Q: What is the target, and where does the binder sit?

A: It is general odorant-binding protein 99b from Sophophora. The site spans helices and loops, with a nonpolar patch flanked by charged side chains. Every structure here is modeled, so each effect on binding is a prediction rather than a measurement.

Q: The target sequence is: MKVLIVLLLGLAFVLADHHHHHHDYVVKTHEDLTNYRTQCVEKVHASEELVEKYKKWQYPDDAVTHCYLECIFQKFGFYDTEHGFDVHKIHIQLAGPGVEVHESDEVHQKIAHCAETHSKEGDSCSKAYHAGMCFMNSNLQLVQHSVKV

The starting design, a 63-residue minibinder, is: NARRRLRSKQQELAILAARLVSAAQRIEQSGGDDPDLIERYAEMAKDYARLADEIIRDMEALQ

Computed backbone of the complex, before any changes:
């Protein structure tokens, strides 16, 4: 009984979450992540030791890993060196296909806060890494679920 | 701020529900020929159930 009520509340929350903002962003899958990892490992010449850490969602604070995450976010379409992070696309990926997203959502505000906090850091790789770690660490399960399937 | 954390968990549960529905549709369309997708779906379904249980306990603690 209580589990059914929680499931119904979850469904009702999804249905009540309305946002008219419209983007042609295609939500990425686990296969997309796997392909992007392969491409970005090759691009930055990540060691086998680092690759094993990345598979475990462990991202050391080093220059190779900084550019690895920049590459990953660029492949997802979340980041470019000129405009920084696209908070709306990140939010759409986290929410999943067919789910409306709103700028008032706590998830959106957290991503935006992380991106703004690190917007004036040094090079592009460092900006991508620190902003990315900020929002990924804020709700790692949500991030992992967004690319699990 | 327990009430705020509860609302955040409820939002995450709704997101997981939508993702499970979408993944189930992909499994149906593939005819069940993608065992990796099925395994990841099952893992996410377990995470959904765990989060739902957390929400129930949090709601009870706020009574």
């Amino acid at each position: 009984m209580k589990v059914l009520i929680v499931l119904l509340l979850g469904l009702a929350f999804v249905l009540a979450d309305h946002h008219h903002h419209h983007h042609d962003y295609v939500v990425k899958t686990h296969e997309d992540l796997t392909n992007y990892r392969t491409q970005c490992v090759e691009k930055v010449h990540a060691s086998e030791e680092l690759v094993e850490k990345y598979k475990k969602w462990q991202y050391p604070d080093d220059a190779v890993t900084h550019c690895y995450l920049e590459c990953i976010f660029q492949k997802f379409g979340f980041y470019d060196t000129e405009h920084g992070f696209d908070v709306h696309k990140i939010h759409i990926q986290l929410a999943g296909p067919g789910v409306e997203v709103h700028e008032s959502d706590e998830v959106h505000q957290k991503i935006a806060h992380c991106a703004e906090t690190h917007s004036k850091e040094g090079d592009s790789c460092s900006k991508a890494y620190h902003a990315g770690m900020c929002f990924m660490n804020s709700n790692l399960q949500l991030v992992q679920h967004s690319v699990k399937v | 701020n327990a009430r705020r954390r509860l609302r955040s968990k409820q939002q995450e549960l709704a997101i997981l529900a939508a993702r499970l529905v979408s993944a189930a549709q992909r499994i149906e369309q593939s005819g069940g020929d993608d065992p990796d997708l099925i395994e990841r779906y099952a893992e996410m379904a377990k995470d959904y159930a765990r989060l739902a249980d957390e929400i129930i306990r949090d709601m009870e603690a706020l009574q």

How do they meet?

A: On binder helix 1, R4 pairs with target E106, I15 rests against A95 and L142, and R19 hydrogen-bonds to the backbone of Q93 and S146. Binder helix 2 faces target H145, K148 and V149. Each mutant is compared with the reference, the best design so far.

Q: What do A18N and S22V do on helix 1?

A: Together they are predicted to be advantageous. Binder A18 only grazes target V99, whereas asparagine hydrogen-bonds to the P97 backbone. S22 hardly reaches P97, while valine gives target V149 a nonpolar partner. These additions seem to outweigh losing binder L37's packing on V149 and D47's salt bridge to K148, though neither edit can be credited alone. This mutant becomes the reference.

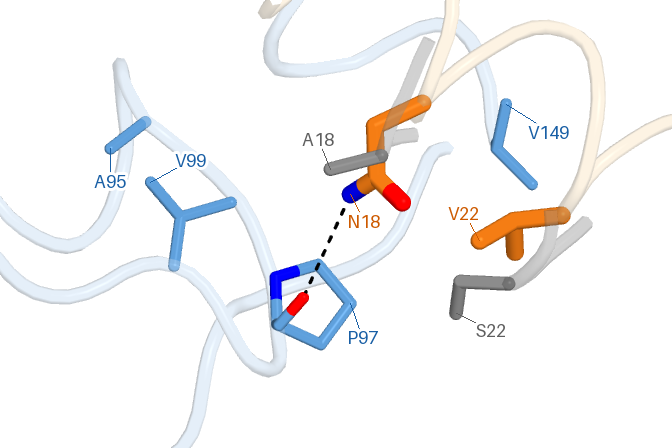
A18N and S22V beside target A95, P97, V99 and V149, with old side chains gray, new ones orange and target residues blue. In every panel, a dashed line is a polar contact in that particular model; the text counts only contacts that most of the models share.

Q: How about L16N with R40E?

A: That is a large predicted loss, with no reliable pose. In the reference, binder L16 leans on target H145, and R40, on helix 2, hydrogen-bonds to H30 and the K148 backbone. Glutamate might look suited to a neighboring lysine, but it cannot donate those bonds, and asparagine offers less nonpolar surface than leucine.

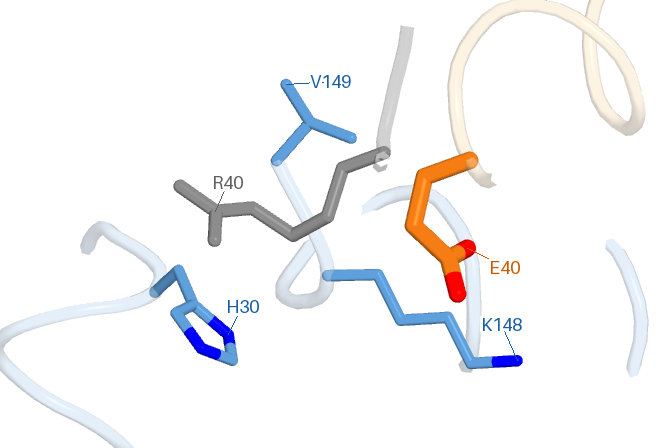
R40E near target H30, K148 and V149.

Q: And N18I with M44I?

A: They are predicted to be very damaging, and the binder's placement becomes uncertain. Isoleucine's side chain cannot make N18's hydrogen bond to target P97. On helix 2, a branched isoleucine may also fit target K148 and V149 less well than flexible M44.

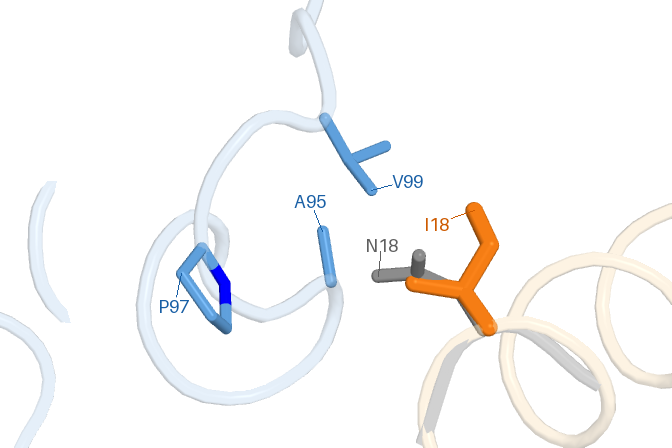
N18I laid onto the earlier pose, by target A95, P97 and V99.

Q: What happens with R19Y and R40W?

A: The pair is computed to be strongly unfavorable. Both binder arginines donate hydrogen bonds to the target backbone, R19 at Q93 and S146, and R40 at K148. These rings may not reproduce that geometry, but no dependable pose emerges to show which edit is responsible.

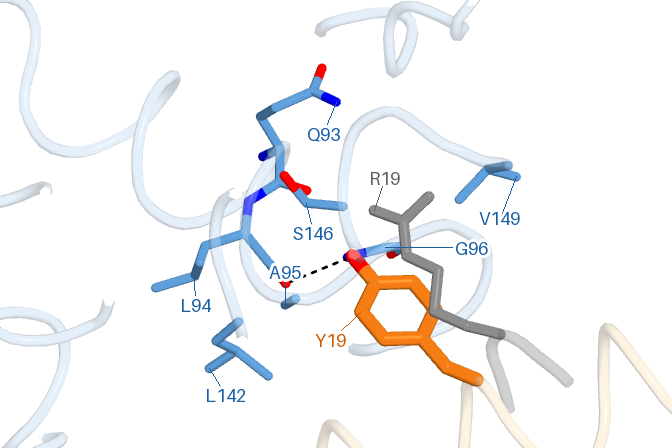
R19Y among target Q93, L94, A95, G96, L142, S146 and V149.

Q: What about R19W with D47Q?

A: This combination is predicted to be helpful. Tryptophan trades arginine's bonds for one to the target L94 backbone, and spreads across L94 through P97, S146 and V149. Its broad ring plausibly suits this largely nonpolar surface. On helix 2, Q47 keeps aspartate's hydrogen bonds to target Q141 and H145, with its packing moving from H145 to Q141.

Elsewhere, binder R7 and Q11 engage target E106 and S8 reaches K110, while L16 leaves H145 and R40 leaves H30. Both edits join the reference.

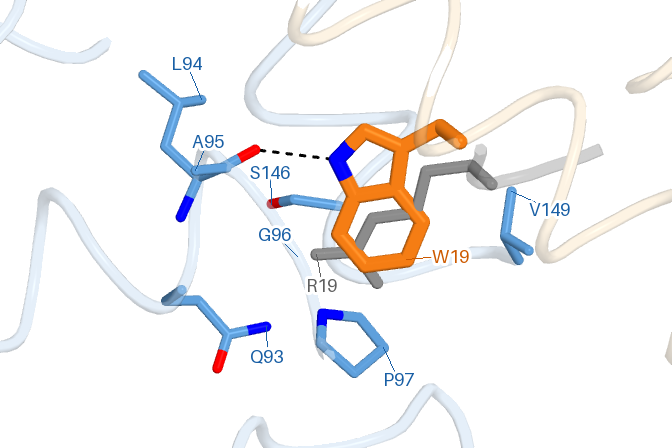
R19W against target Q93, L94, A95, G96, P97, S146 and V149.

Q: How do R4K and N18F fare?

A: They are predicted to be very harmful, leaving no trustworthy pose. Binder R4 forms a salt bridge with target E106, and lysine keeps the charge with less reach. N18 now hydrogen-bonds to the backbone of both A95 and P97. Phenylalanine cannot do that and may crowd the loop, although its share of the loss is unknown.

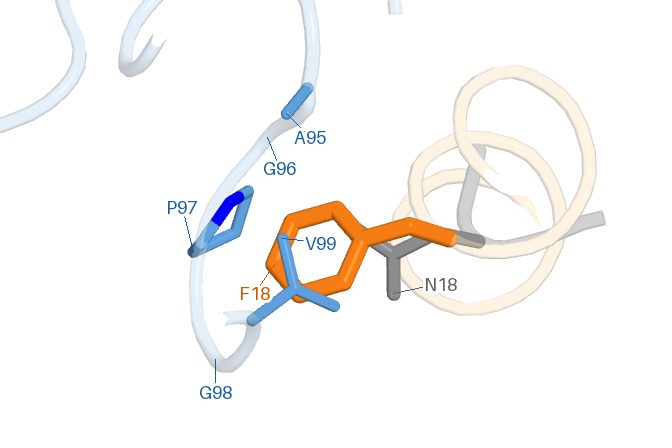
N18F laid onto the earlier pose, beside target A95, G96, P97, G98 and V99.

Q: What if helix 1 takes R7Y and Q11Y?

A: A large loss is predicted, and the binder adopts a different pose. R7's salt bridge to target E106 disappears, as do Q11's bonds to the E106 and V107 backbone. Instead, Y7 lies on P97, while Y11 hydrogen-bonds to H91 and contacts L94, A95 and L142. The new contacts apparently do not replace the polar anchoring.

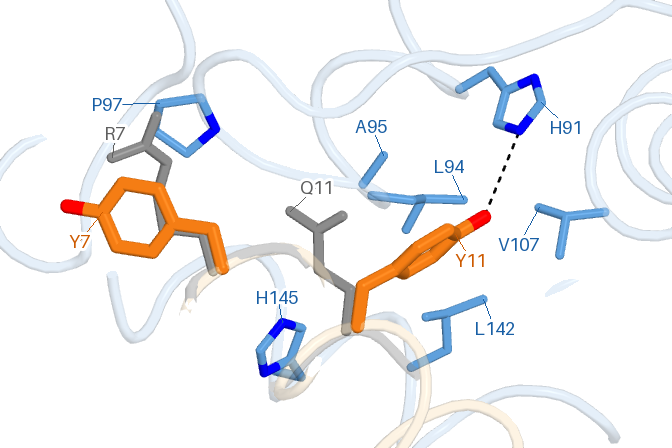
Q11Y and R7Y, with the old binder laid onto the new pose, near target H91, L94, A95, P97, V107, L142 and H145.

Q: And E12I with N18Y?

A: That mutant is computed to be highly unfavorable and has no convincing pose. Binder E12 pairs with target K110 and hydrogen-bonds to N139, neither of which isoleucine can do. Tyrosine's hydroxyl probably sits too far out to replace N18's backbone bonds.

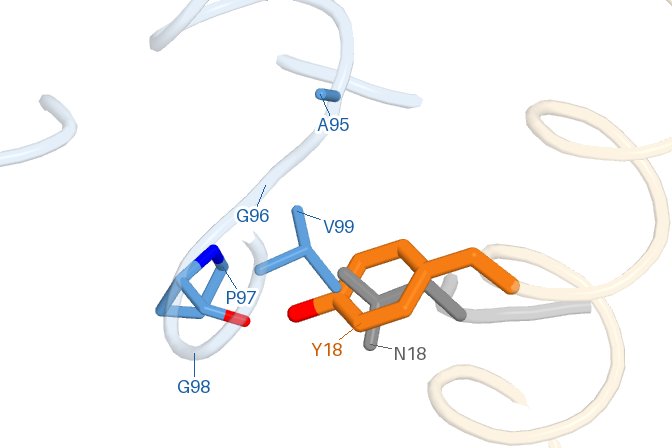
N18Y laid onto the earlier pose, next to target A95, G96, P97, G98 and V99.

Q: What does W19R do on its own?

A: Restoring arginine is predicted to be severely damaging, with no reliable placement. Because the edit stands alone, it shows that this reference depends on W19, probably through its broad packing from target L94 to V149. Arginine supports a pose in the earlier designs with D47, so context matters.

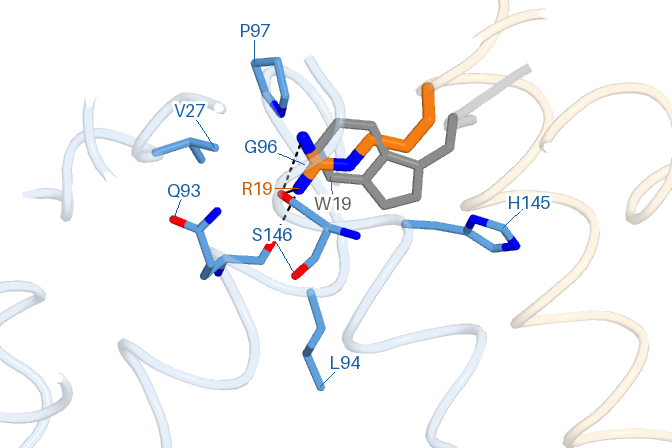
W19R near target V27, Q93, L94, G96, P97, H145 and S146.

Q: What about S8E?

A: It is a predicted gain. Binder S8, early in helix 1, hydrogen-bonds to target K110. The longer, negative glutamate makes a salt bridge with that lysine and packs against both K110 and E106, so charge pairing and reach are likely explanations. Binder R7 also settles against E106, while E12 loses its bond to N139. S8E is carried into the reference.

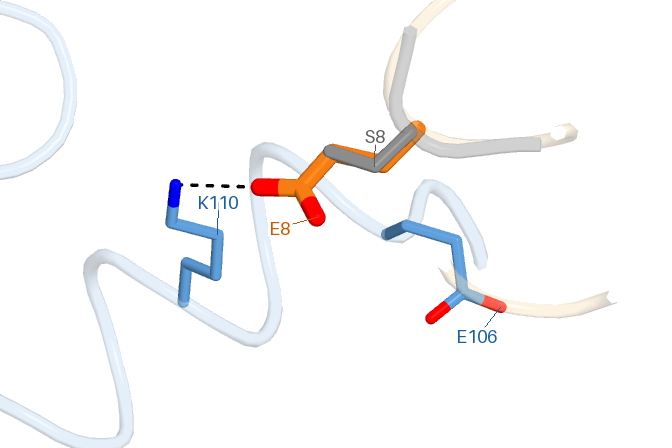
S8E beside target E106 and K110.

Q: How do W19Y and V22M compare?

A: They are predicted to be very harmful, and the pose becomes uncertain. Tyrosine is aromatic, but may not match the coverage of W19 or its bond to target L94. Methionine may be too long for V22's place against target P97 and V149.

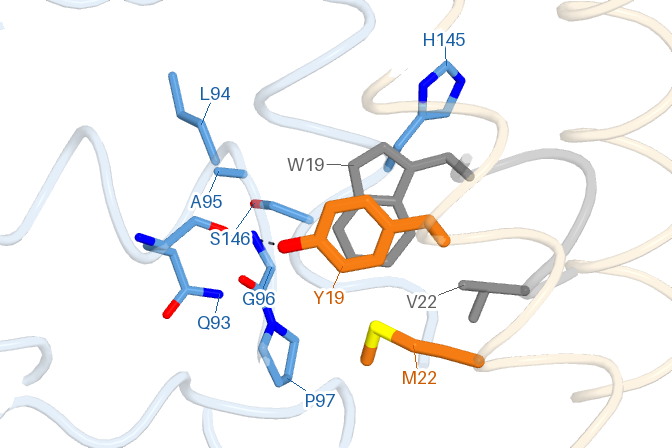
W19Y and V22M with target Q93, L94, A95, G96, P97, H145 and S146.

Q: And A23G with Q47M?

A: The result is a large predicted loss. Glycine nearly gives up binder A23's contact with target V149 and may loosen helix 1. Methionine lies against target Q141 and H145 but cannot keep Q47's hydrogen bonds to them. The pose shifts, and although some packing is gained elsewhere, binder E8 loses its packing on K110 and nears the like-charged E106.

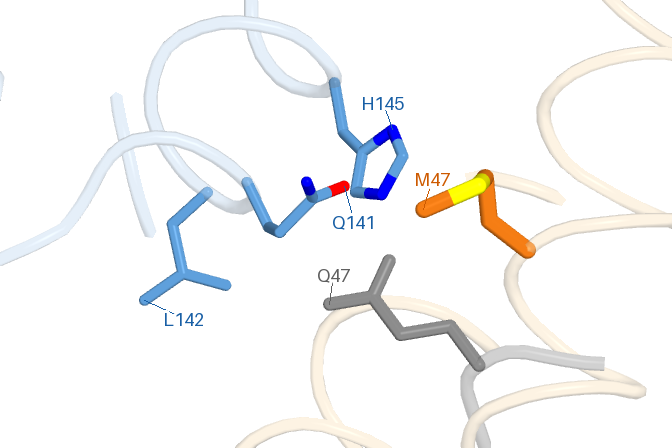
Q47M by target Q141, L142 and H145.

Q: What comes of Q11Y with W19N?

A: They are computed to be strongly unfavorable, with no credible pose. Tyrosine replaces the binder amide that bonds to the target E106 and V107 backbone. Asparagine can hydrogen-bond, but is probably too small to cover the surface beneath W19.

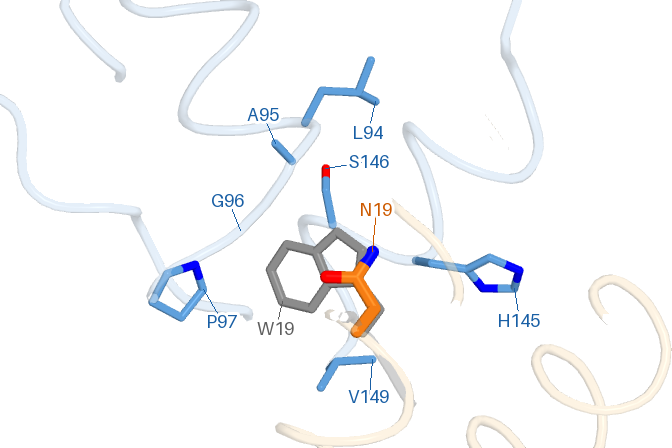
W19N laid onto the earlier pose, among target L94, A95, G96, P97, H145, S146 and V149.

Q: What does I15Y do?

A: It is predicted to be harmful. Binder I15 nestles among target L94, A95, V107 and L142. Tyrosine adds a hydrogen bond to H91 and reaches V99, but leaves L94. Nearby, binder Q11, L16 and W19 lose their packing on E106, L142 and A95 respectively, despite new contacts for the latter two. The larger ring seems to unsettle its neighbors.

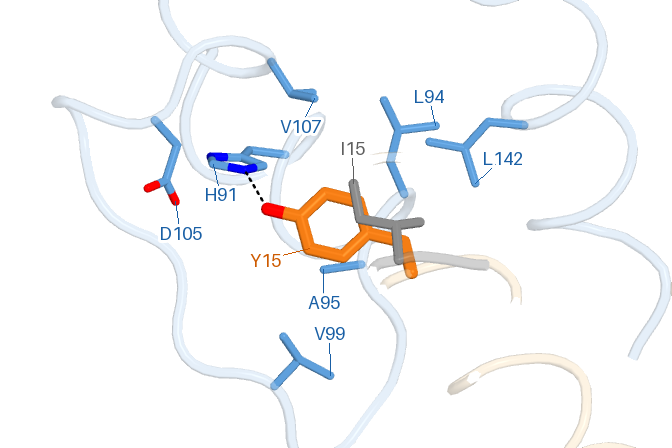
I15Y among target H91, L94, A95, V99, D105, V107 and L142.

Q: How about R7Q and R26E?

A: These are predicted to be very damaging, and no dependable pose remains. Glutamine gives up binder R7's salt bridge with target E106. Farther along helix 1, R26 hydrogen-bonds to the backbone of V149, the target chain's last residue, where glutamate could be repelled by the terminal carboxylate.

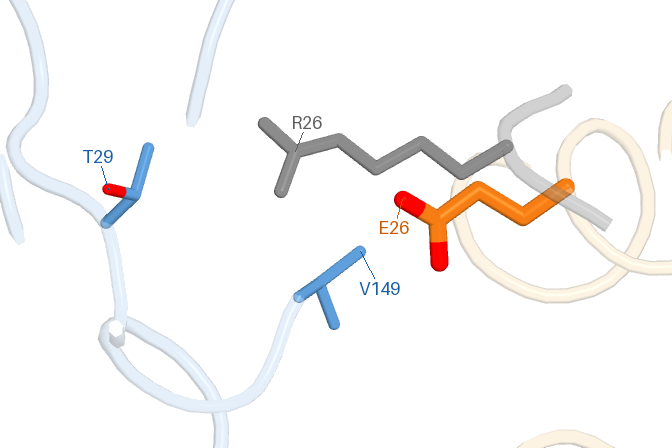
R26E near target T29 and V149.

Q: And E8S with R50Q?

A: A large loss is predicted. Serine returns to a hydrogen bond with target K110 in place of the salt bridge. Binder R50, on helix 2, only brushes Q141, and glutamine makes no lasting contact. Binder V22 and L37 also slip off V149, and R40 trades its bond to H145 for the K148 backbone. Undoing S8E probably contributes, but the contacts do not fully explain the size of the drop.

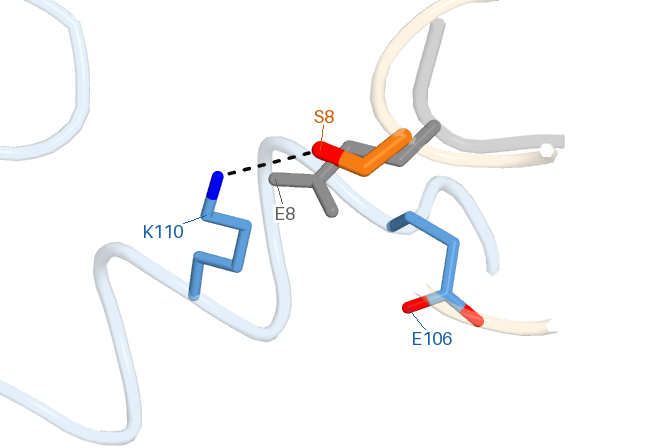
E8S next to target E106 and K110.

Q: Which design is best overall?

A: The one carrying S8E, A18N, R19W, S22V and D47Q. It is a large predicted gain over the start, and its interface is modeled with confidence.

Its sequence is: NARRRLREKQQELAILANWLVVAAQRIEQSGGDDPDLIERYAEMAKQYARLADEIIRDMEALQ

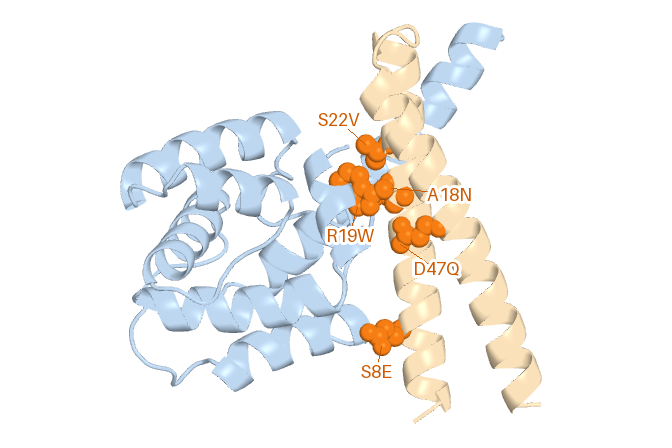
The final complex, with the target pale blue, the binder pale orange and side chains that differ from the start as orange spheres.

Q: What does this target want from a binder?

A: The predictions favor a nonpolar center with polar anchors around it. Single edits give the clearest evidence: tryptophan over arginine at binder position 19, covering target L94 through P97, S146 and V149; isoleucine over tyrosine at 15, against V107 and L142; and glutamate over serine at 8, pairing with K110.

Paired edits make the rest less certain. The models favor arginine at binder position 7 for target E106, and amides at 11, 18 and 47 for the E106 and V107 backbone, the A95 and P97 backbone, and Q141 and H145, respectively. Target V149 appears to suit compact nonpolar residues at binder positions 22 and 23, with arginine at 26 and methionine at 44, while binder R40 bonds to H145.

The predictions argue against rings at 11 and 15, bulky replacements for N18, smaller side chains at 19, and negative charge at 26 or 40.